A nanobody against a predicted pyrophosphatase from Zymobacter

The target is a predicted pyrophosphatase from Zymobacter, or possibly one domain of it. Its site combines strands bearing a hydrophobic patch with loops rich in acidic side chains.

Target sequence: MGHTMKTNALCKGLALTALLSMAPLAQAAENWFLPQGSLACLTPESFEVQRKLVTQNKHEIAEDCGTTKERFIVNILQYSFFSGSHVKVLENGVELWVFSSTLDK

Starting nanobody sequence: QVQLVESVGGLVQPGDSLRLSCAASGPTRRPLFMAWFRQVPGKEREFVSHIDVTGTTNYADSVEGRFTISRDSAKRTVYLQMNTLAPEDTAAYYCAAATTISSPPNLLKYVDSWGQGTLVTVSS

Computed backbone of the complex, before any changes:
Amino acid sequence: MGHTMKTNALCKGLALTALLSMAPLAQAAENWFLPQGSLACLTPESFEVQRKLVTQNKHEIAEDCGTTKERFIVNILQYSFFSGSHVKVLENGVELWVFSSTLDK
Amino acid sequence: QVQLVESVGGLVQPGDSLRLSCAASGPTRRPLFMAWFRQVPGKEREFVSHIDVTGTTNYADSVEGRFTISRDSAKRTVYLQMNTLAPEDTAAYYCAAATTISSPPNLLKYVDSWGQGTLVTVSS
Repeated sequence: MGHTMKTNALCKGLALTALLSMAPLAQAAENWFLPQGSLACLTPESFEVQRKLVTQNKHEIAEDCGTTKERFIVNILQYSFFSGSHVKVLENGVELWVFSSTLDK
Repeated sequence: QVQLVESVGGLVQPGDSLRLSCAASGPTRRPLFMAWFRQVPGKEREFVSHIDVTGTTNYADSVEGRFTISRDSAKRTVYLQMNTLAPEDTAAYYCAAATTISSPPNLLKYVDSWGQGTLVTVSS
């Protein structure tokens, strides 16, 4: 009495391998918003000058700082709760230093 | 508002080079962006090139590889080196400055100051 062919088990021996695979932990970039009219600086040095002016209750805009003319979608490159954030504008790749309180989620 | 003063243009032959300069003066902060535009009579003013305080540059497709924008260390003077000039480059060239942040496609909209323009003629 012959039995059935034994060909149906060939591809099932890799379940343990799938459980042991190490996928890299991917971290999705969060989209934040920089409103129109936000104060932004083009360098970290200019932002520090601007931060000191604001701390002194002065309204001047420092060298290499300006206001945004449109709302931007940004990625945060470096966040600081109490000071400035380093962000990158998605549309044009421009990097800005802004007061962290200016950013919207 | 800054005053922008362009160098004298010129009449040149095809294949020649020219260098334009533009100096920003006045009591205000230096511009965040300086740019060159050009205009042929009867047409809209078109973007040529810009540079910002960080040294980031951008060029129109029609001039990329032939024209080079640069600036001095004080970031108040911008230069346009124009190589391999052709009759199609004949135009009035305008220096422009902006003190606000916008995307590059919209830069014309946010220019704060314009120079008087300088004529570059490439003979045909």

Residues are numbered sequentially along each chain, without an antibody numbering scheme. All structures and binding outcomes described here come from computation, not measurement.

In the starting nanobody, R29, R30 and L32 of CDR1 meet the target around E63, D64 and C65, with V53 of CDR2 alongside. CDR3 lies along target residues T67 to E70. Each variant is made from the best design so far and compared with it, and its mutations are carried forward only where stated.

The first variant, T100N/I101L, alters CDR3. T100 rests against target K69, while I101 packs against target A40, T68, F72 and L96 and forms backbone hydrogen bonds with T67 and K69. The variant ranks far worse, and no reliable binding arrangement emerges. Both mutations remove beta-branched side chains, which favor an extended backbone, so the backbone pairing may suffer.

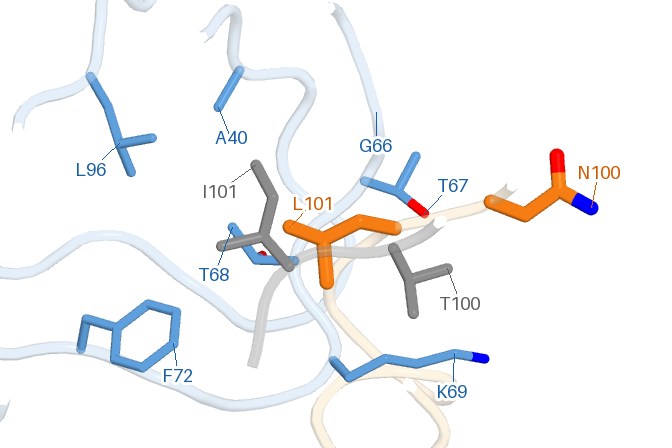
T100N/I101L overlaid on the earlier pose near target K69, F72 and L96, with old side chains in gray, new ones in orange and target residues in blue. Only one of the repeated predictions is pictured each time, with dashes for its possible hydrogen bonds; the text goes by what most predictions agree on, which may be fewer bonds.

R29H/S103Y changes two loops. R29 touches target I61 and E63 and hydrogen-bonds to the backbone of C65, and S103 hydrogen-bonds to target E70 and E91. The pair is predicted to be very harmful, leaving the nanobody's placement uncertain. Histidine lacks arginine's reach and tyrosine needs much more room than serine, so either could be responsible.

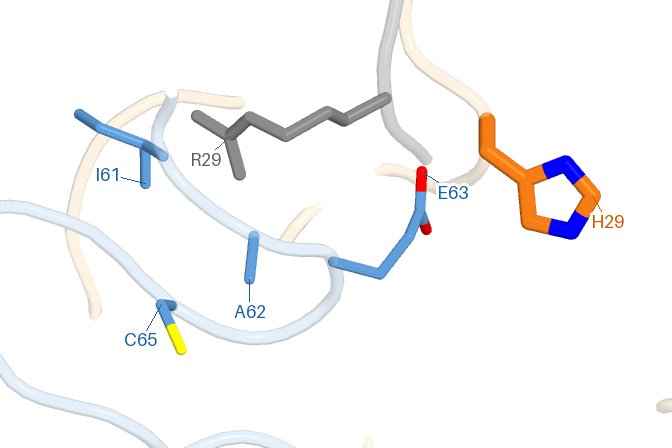
R29H overlaid on the earlier pose, beside target I61, A62, E63 and C65.

In I101T/Y110F, the residues replaced are the isoleucine on the hydrophobic patch and a CDR3 tyrosine that lies against target K69 and hydrogen-bonds to its backbone. This variant underperforms badly in silico and cannot be placed with confidence. Threonine keeps the branching but offers less nonpolar surface, and phenylalanine lacks the tyrosine hydroxyl. Both losses may matter.

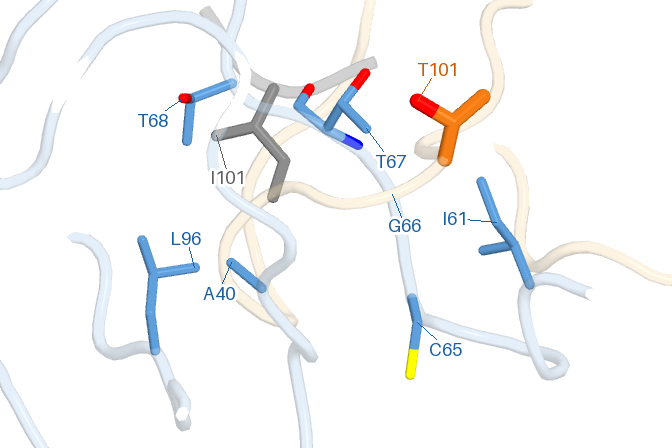
I101T overlaid on the earlier pose, with target A40, T67, T68 and L96.

A98M/T99N lies at the start of CDR3, where A98 has no lasting contact with the target and T99 only grazes target G66. The variant is predicted to bind much more tightly, and both mutations are carried forward. Neither new side chain adds a contact. Elsewhere, nanobody F33 and T56 now pack against target V94, and R29 trades its packing on target I61 for a hydrogen bond to the backbone of A62. The benefit is probably indirect, perhaps through loop shape, and cannot be assigned to either mutation alone.

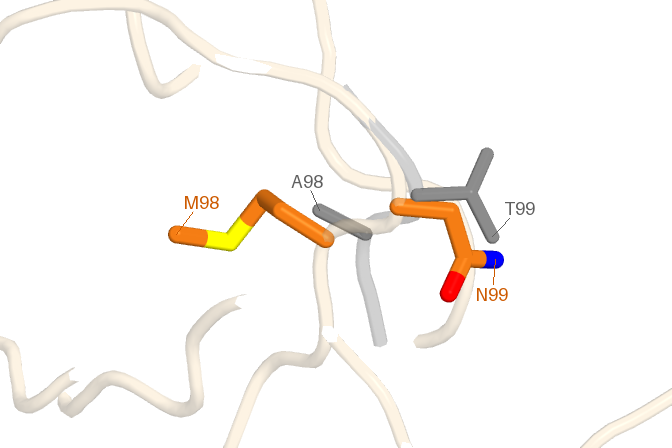
A98M/T99N in the nanobody, with no target residue near enough to be drawn.

D52S/S102Y replaces a CDR2 aspartate that brushes target L42 and V94 and a CDR3 serine that hydrogen-bonds to target E70. The modelled interaction gets weaker. S52 makes no steady contact, and Y102 forms a backbone hydrogen bond with target N92. Target E70 loses its bond from position 102, a hydrogen bond from nanobody S103 and its packing with N106, which suggests that a polar network has been disturbed.

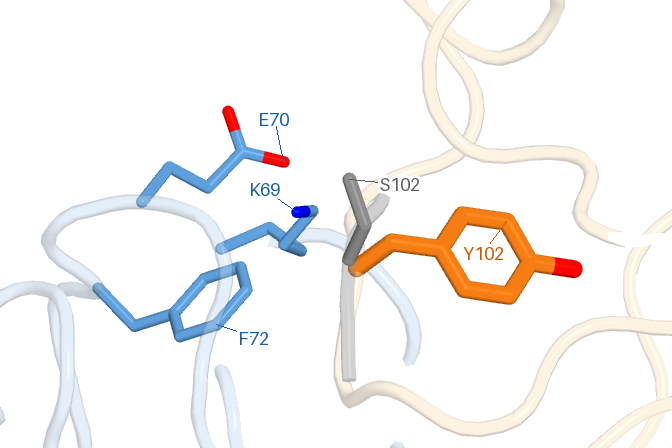
S102Y with target K69, E70 and F72.

D52E/N106S lengthens the same aspartate and shortens N106, a CDR3 residue that both touches and hydrogen-bonds to target E70. The result ranks far worse. E52 presses against target V94, S106 loses hold of the target, and nanobody T56 and N58 lose their packing on target V94 and N92, respectively. A carboxylate against nonpolar surface and a missing partner for E70 are both plausible costs.

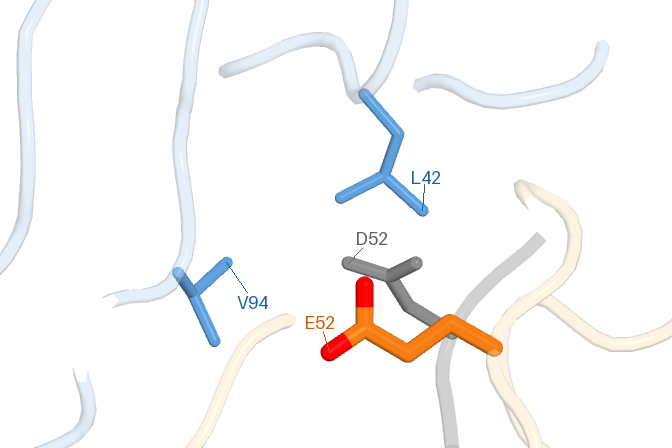
D52E with target L42 and V94.

P105I acts alone on a CDR3 proline that only skims target E91. It is predicted to bind more weakly. I105 finds no steady partner, and although nanobody S102 gains packing on target K69, S103 loses a hydrogen bond to target E70. Proline restricts the backbone and may hold its neighbors in position.

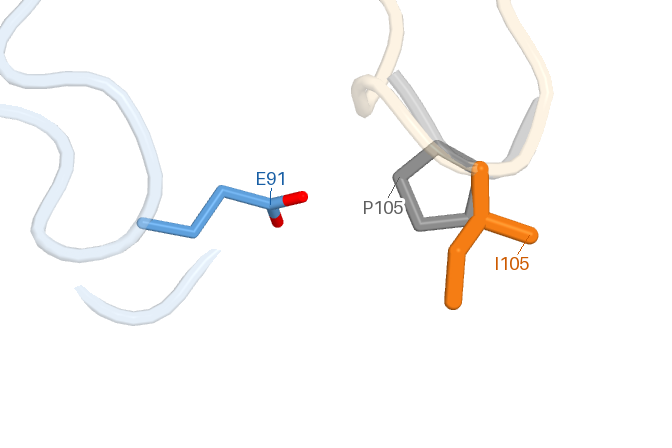
P105I with target E91.

I101V/N106R trims the isoleucine on the hydrophobic patch and replaces the asparagine bonded to target E70. Together the mutations are predicted to be very harmful. V101 keeps the backbone bonds and touches target T68 and L96, but no longer reaches A40 or F72. R106 forms no lasting contact despite a charge complementary to E70, and nanobody T56 and N58 again lose their packing. Poorer filling of the patch and the loss at E70 may both contribute.

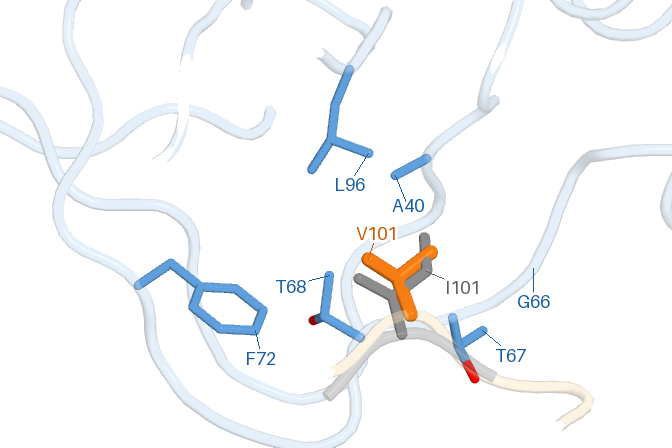
I101V with target A40, T68, F72 and L96.

V53K puts a charge in place of a CDR2 valine that sits against target L42 and D64. The modelled interaction becomes much weaker. K53 forms a salt bridge with D64 but gives up L42, and nanobody R30 loses its own bridge to D64. The lysine seems merely to displace an existing ion pair, at the price of a hydrophobic contact.

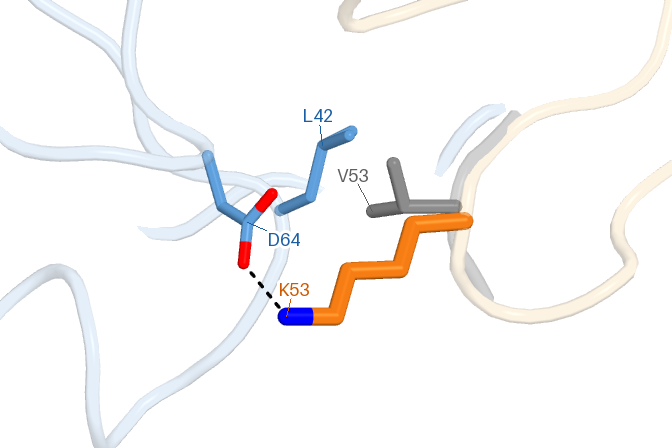
V53K with target L42 and D64.

R29W/S103V removes an arginine that now hydrogen-bonds to the target backbone at I61, A62 and C65, along with the serine bonded to target E70 and E91. The variant ranks far worse, with no dependable pose. Neither replacement is likely to reproduce the original side chain's hydrogen bonds.

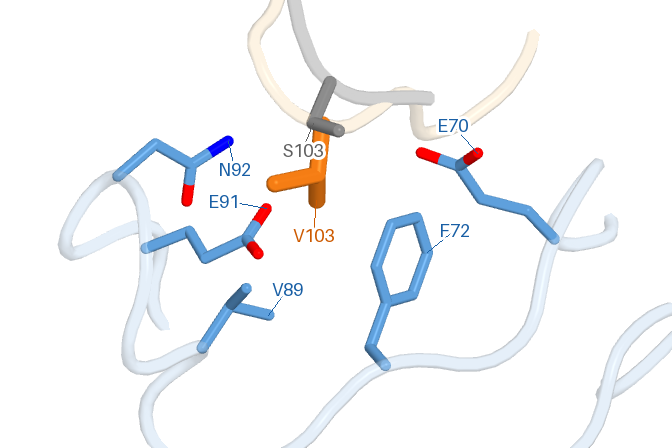
S103V with target E70, F72, E91 and N92.

R30Y/S102L exchanges two partners of target acids: R30 forms a salt bridge with D64, and S102 hydrogen-bonds to E70. Predicted binding is much weaker, and the geometry of the complex is unresolved. Tyrosine has no positive charge and leucine no hydroxyl, so both acids probably lose a partner.

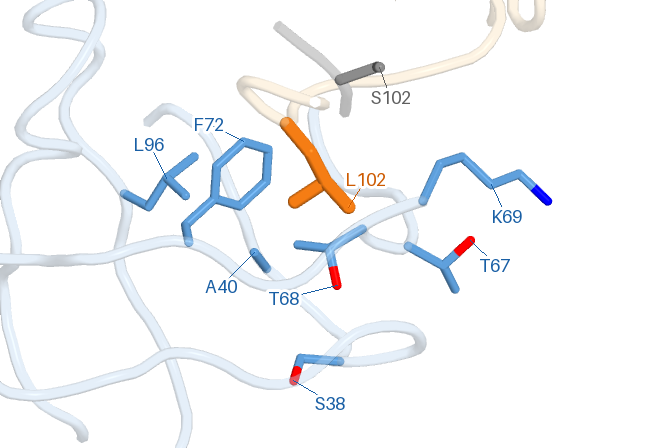
S102L overlaid on the earlier pose, near target T68, K69, F72 and L96.

D52S is next made alone, at the aspartate that lightly touches target L42 and V94. It outperforms the best design so far in silico and is carried forward with A98M/T99N. S52 has no steady target contact, so new contacts do not explain the gain. Removing a charge beside nonpolar residues may help, which also fits the result with D52E/N106S. The earlier loss with D52S/S102Y now points to S102Y.

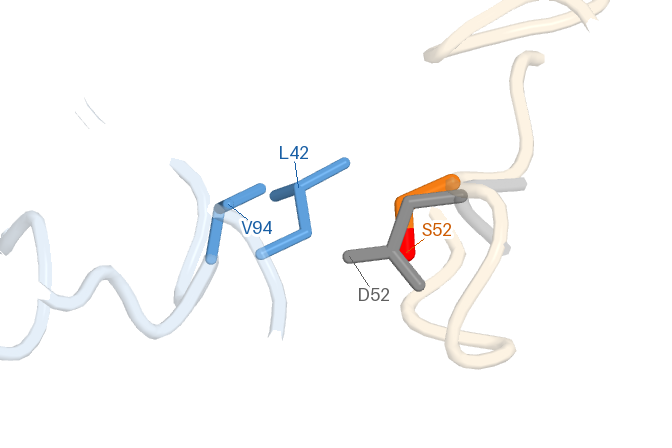
D52S with target L42 and V94.

T100F/Y110N changes two CDR3 residues that both lean on target K69. The variant ranks worse. Both new residues still touch K69, so the contacts offer no clear explanation.

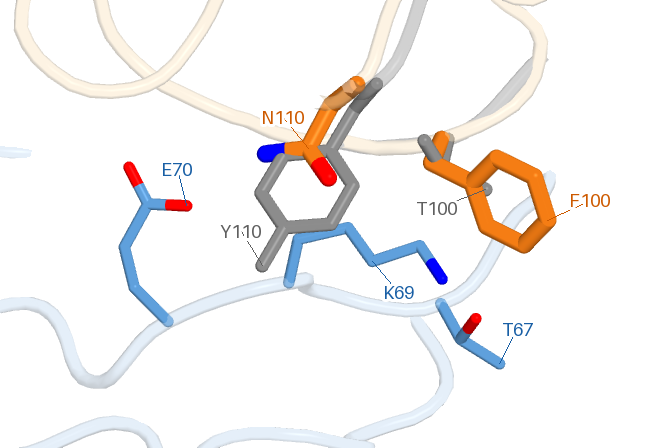
T100F/Y110N with target T67, K69 and E70.

L32M/S102T makes two conservative changes, at the leucine lying on target L42, D64 and C65 and at the serine bonded to target E70. It underperforms in silico. M32 keeps its contacts and adds target G66, while T102 keeps its bond and adds target K69. However, nanobody R30 exchanges its salt bridge to target E63 for a backbone hydrogen bond, and N106 stops packing on target E70. The added contacts may not repay the disturbance to their neighbors.

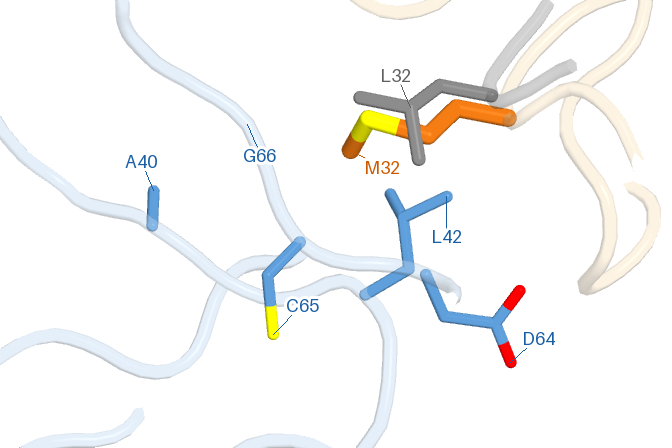
L32M with target L42, D64, C65 and G66.

L32Y/P105D replaces that same leucine and the proline at the edge of target E91. The pair is predicted to be strongly harmful, and no trustworthy pose results. Tyrosine may crowd the leucine's space, while aspartate may loosen CDR3 and brings negative charge toward an acidic surface.

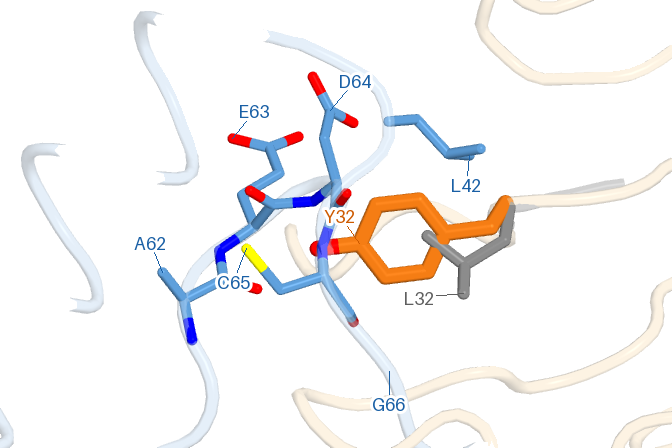
L32Y overlaid on the earlier pose, with target L42, D64 and C65.

S102V removes the hydroxyl from the serine that hydrogen-bonds to target E70. This single mutation ranks far worse. The pose shifts, V102 settles against target T68, and E70 loses both that hydrogen bond and its packing with nanobody N106. Threonine has a similar shape to valine but kept the bond, and its variant suffered less, which suggests that the hydroxyl helps position the loop.

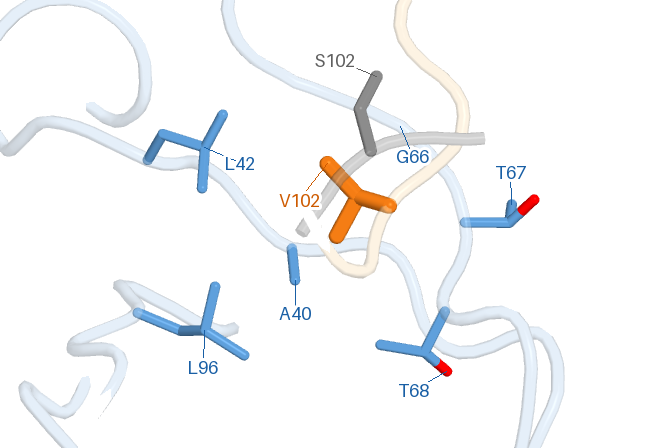
S102V with the earlier nanobody overlaid on the new pose, near target T67, T68 and L96.

R29W is made alone, at an arginine that in this design touches target E63 and hydrogen-bonds to the backbone of I61. The modelled interaction gets weaker. W29 makes no sustained contact, probably because the rigid ring cannot match arginine's flexible reach. The larger loss with R29W/S103V suggests that S103V has its own cost, although that variant also lacked D52S.

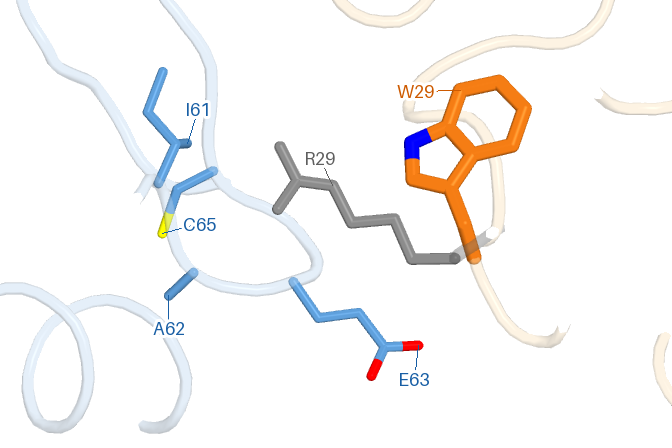
R29W with target I61, A62, E63 and C65.

The best design overall is D52S/A98M/T99N. It ranks far better than the starting nanobody, and its interface is predicted with confidence.

Final nanobody sequence: QVQLVESVGGLVQPGDSLRLSCAASGPTRRPLFMAWFRQVPGKEREFVSHISVTGTTNYADSVEGRFTISRDSAKRTVYLQMNTLAPEDTAAYYCAAMNTISSPPNLLKYVDSWGQGTLVTVSS

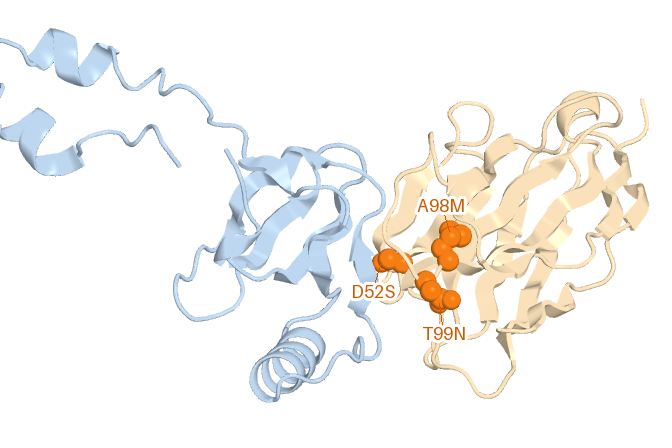
The final complex, with the target in pale blue, the nanobody in pale orange and the side chains of D52S/A98M/T99N as orange spheres.

For this target, the predictions favor a CDR3 that pairs its backbone with target T67 and K69 and places isoleucine at position 101, against target A40, T68, F72 and L96. Next to it they favor compact polar side chains, S102, S103 and N106, around target E70 and E91, with proline at 105 and with T100 and Y110 against target K69. In CDR1 and CDR2, they favor arginines at 29 and 30 for the target loop from I61 to D64, and moderate aliphatic side chains at 32 and 53 for target L42. Nanobody F33 and T56 cover target V94. Single mutations support the preferences at 29, 53, 102 and 105, while the others rest on paired mutations or modelled contacts.

The predictions disfavor bulky or nonpolar replacements around target E70, an acid at nanobody position 52, and a new positive charge that competes for target D64. The predicted gains come from positions 52, 98 and 99, which hardly touch the target. The favored approach is therefore to preserve the main contacts and adjust the residues that border them.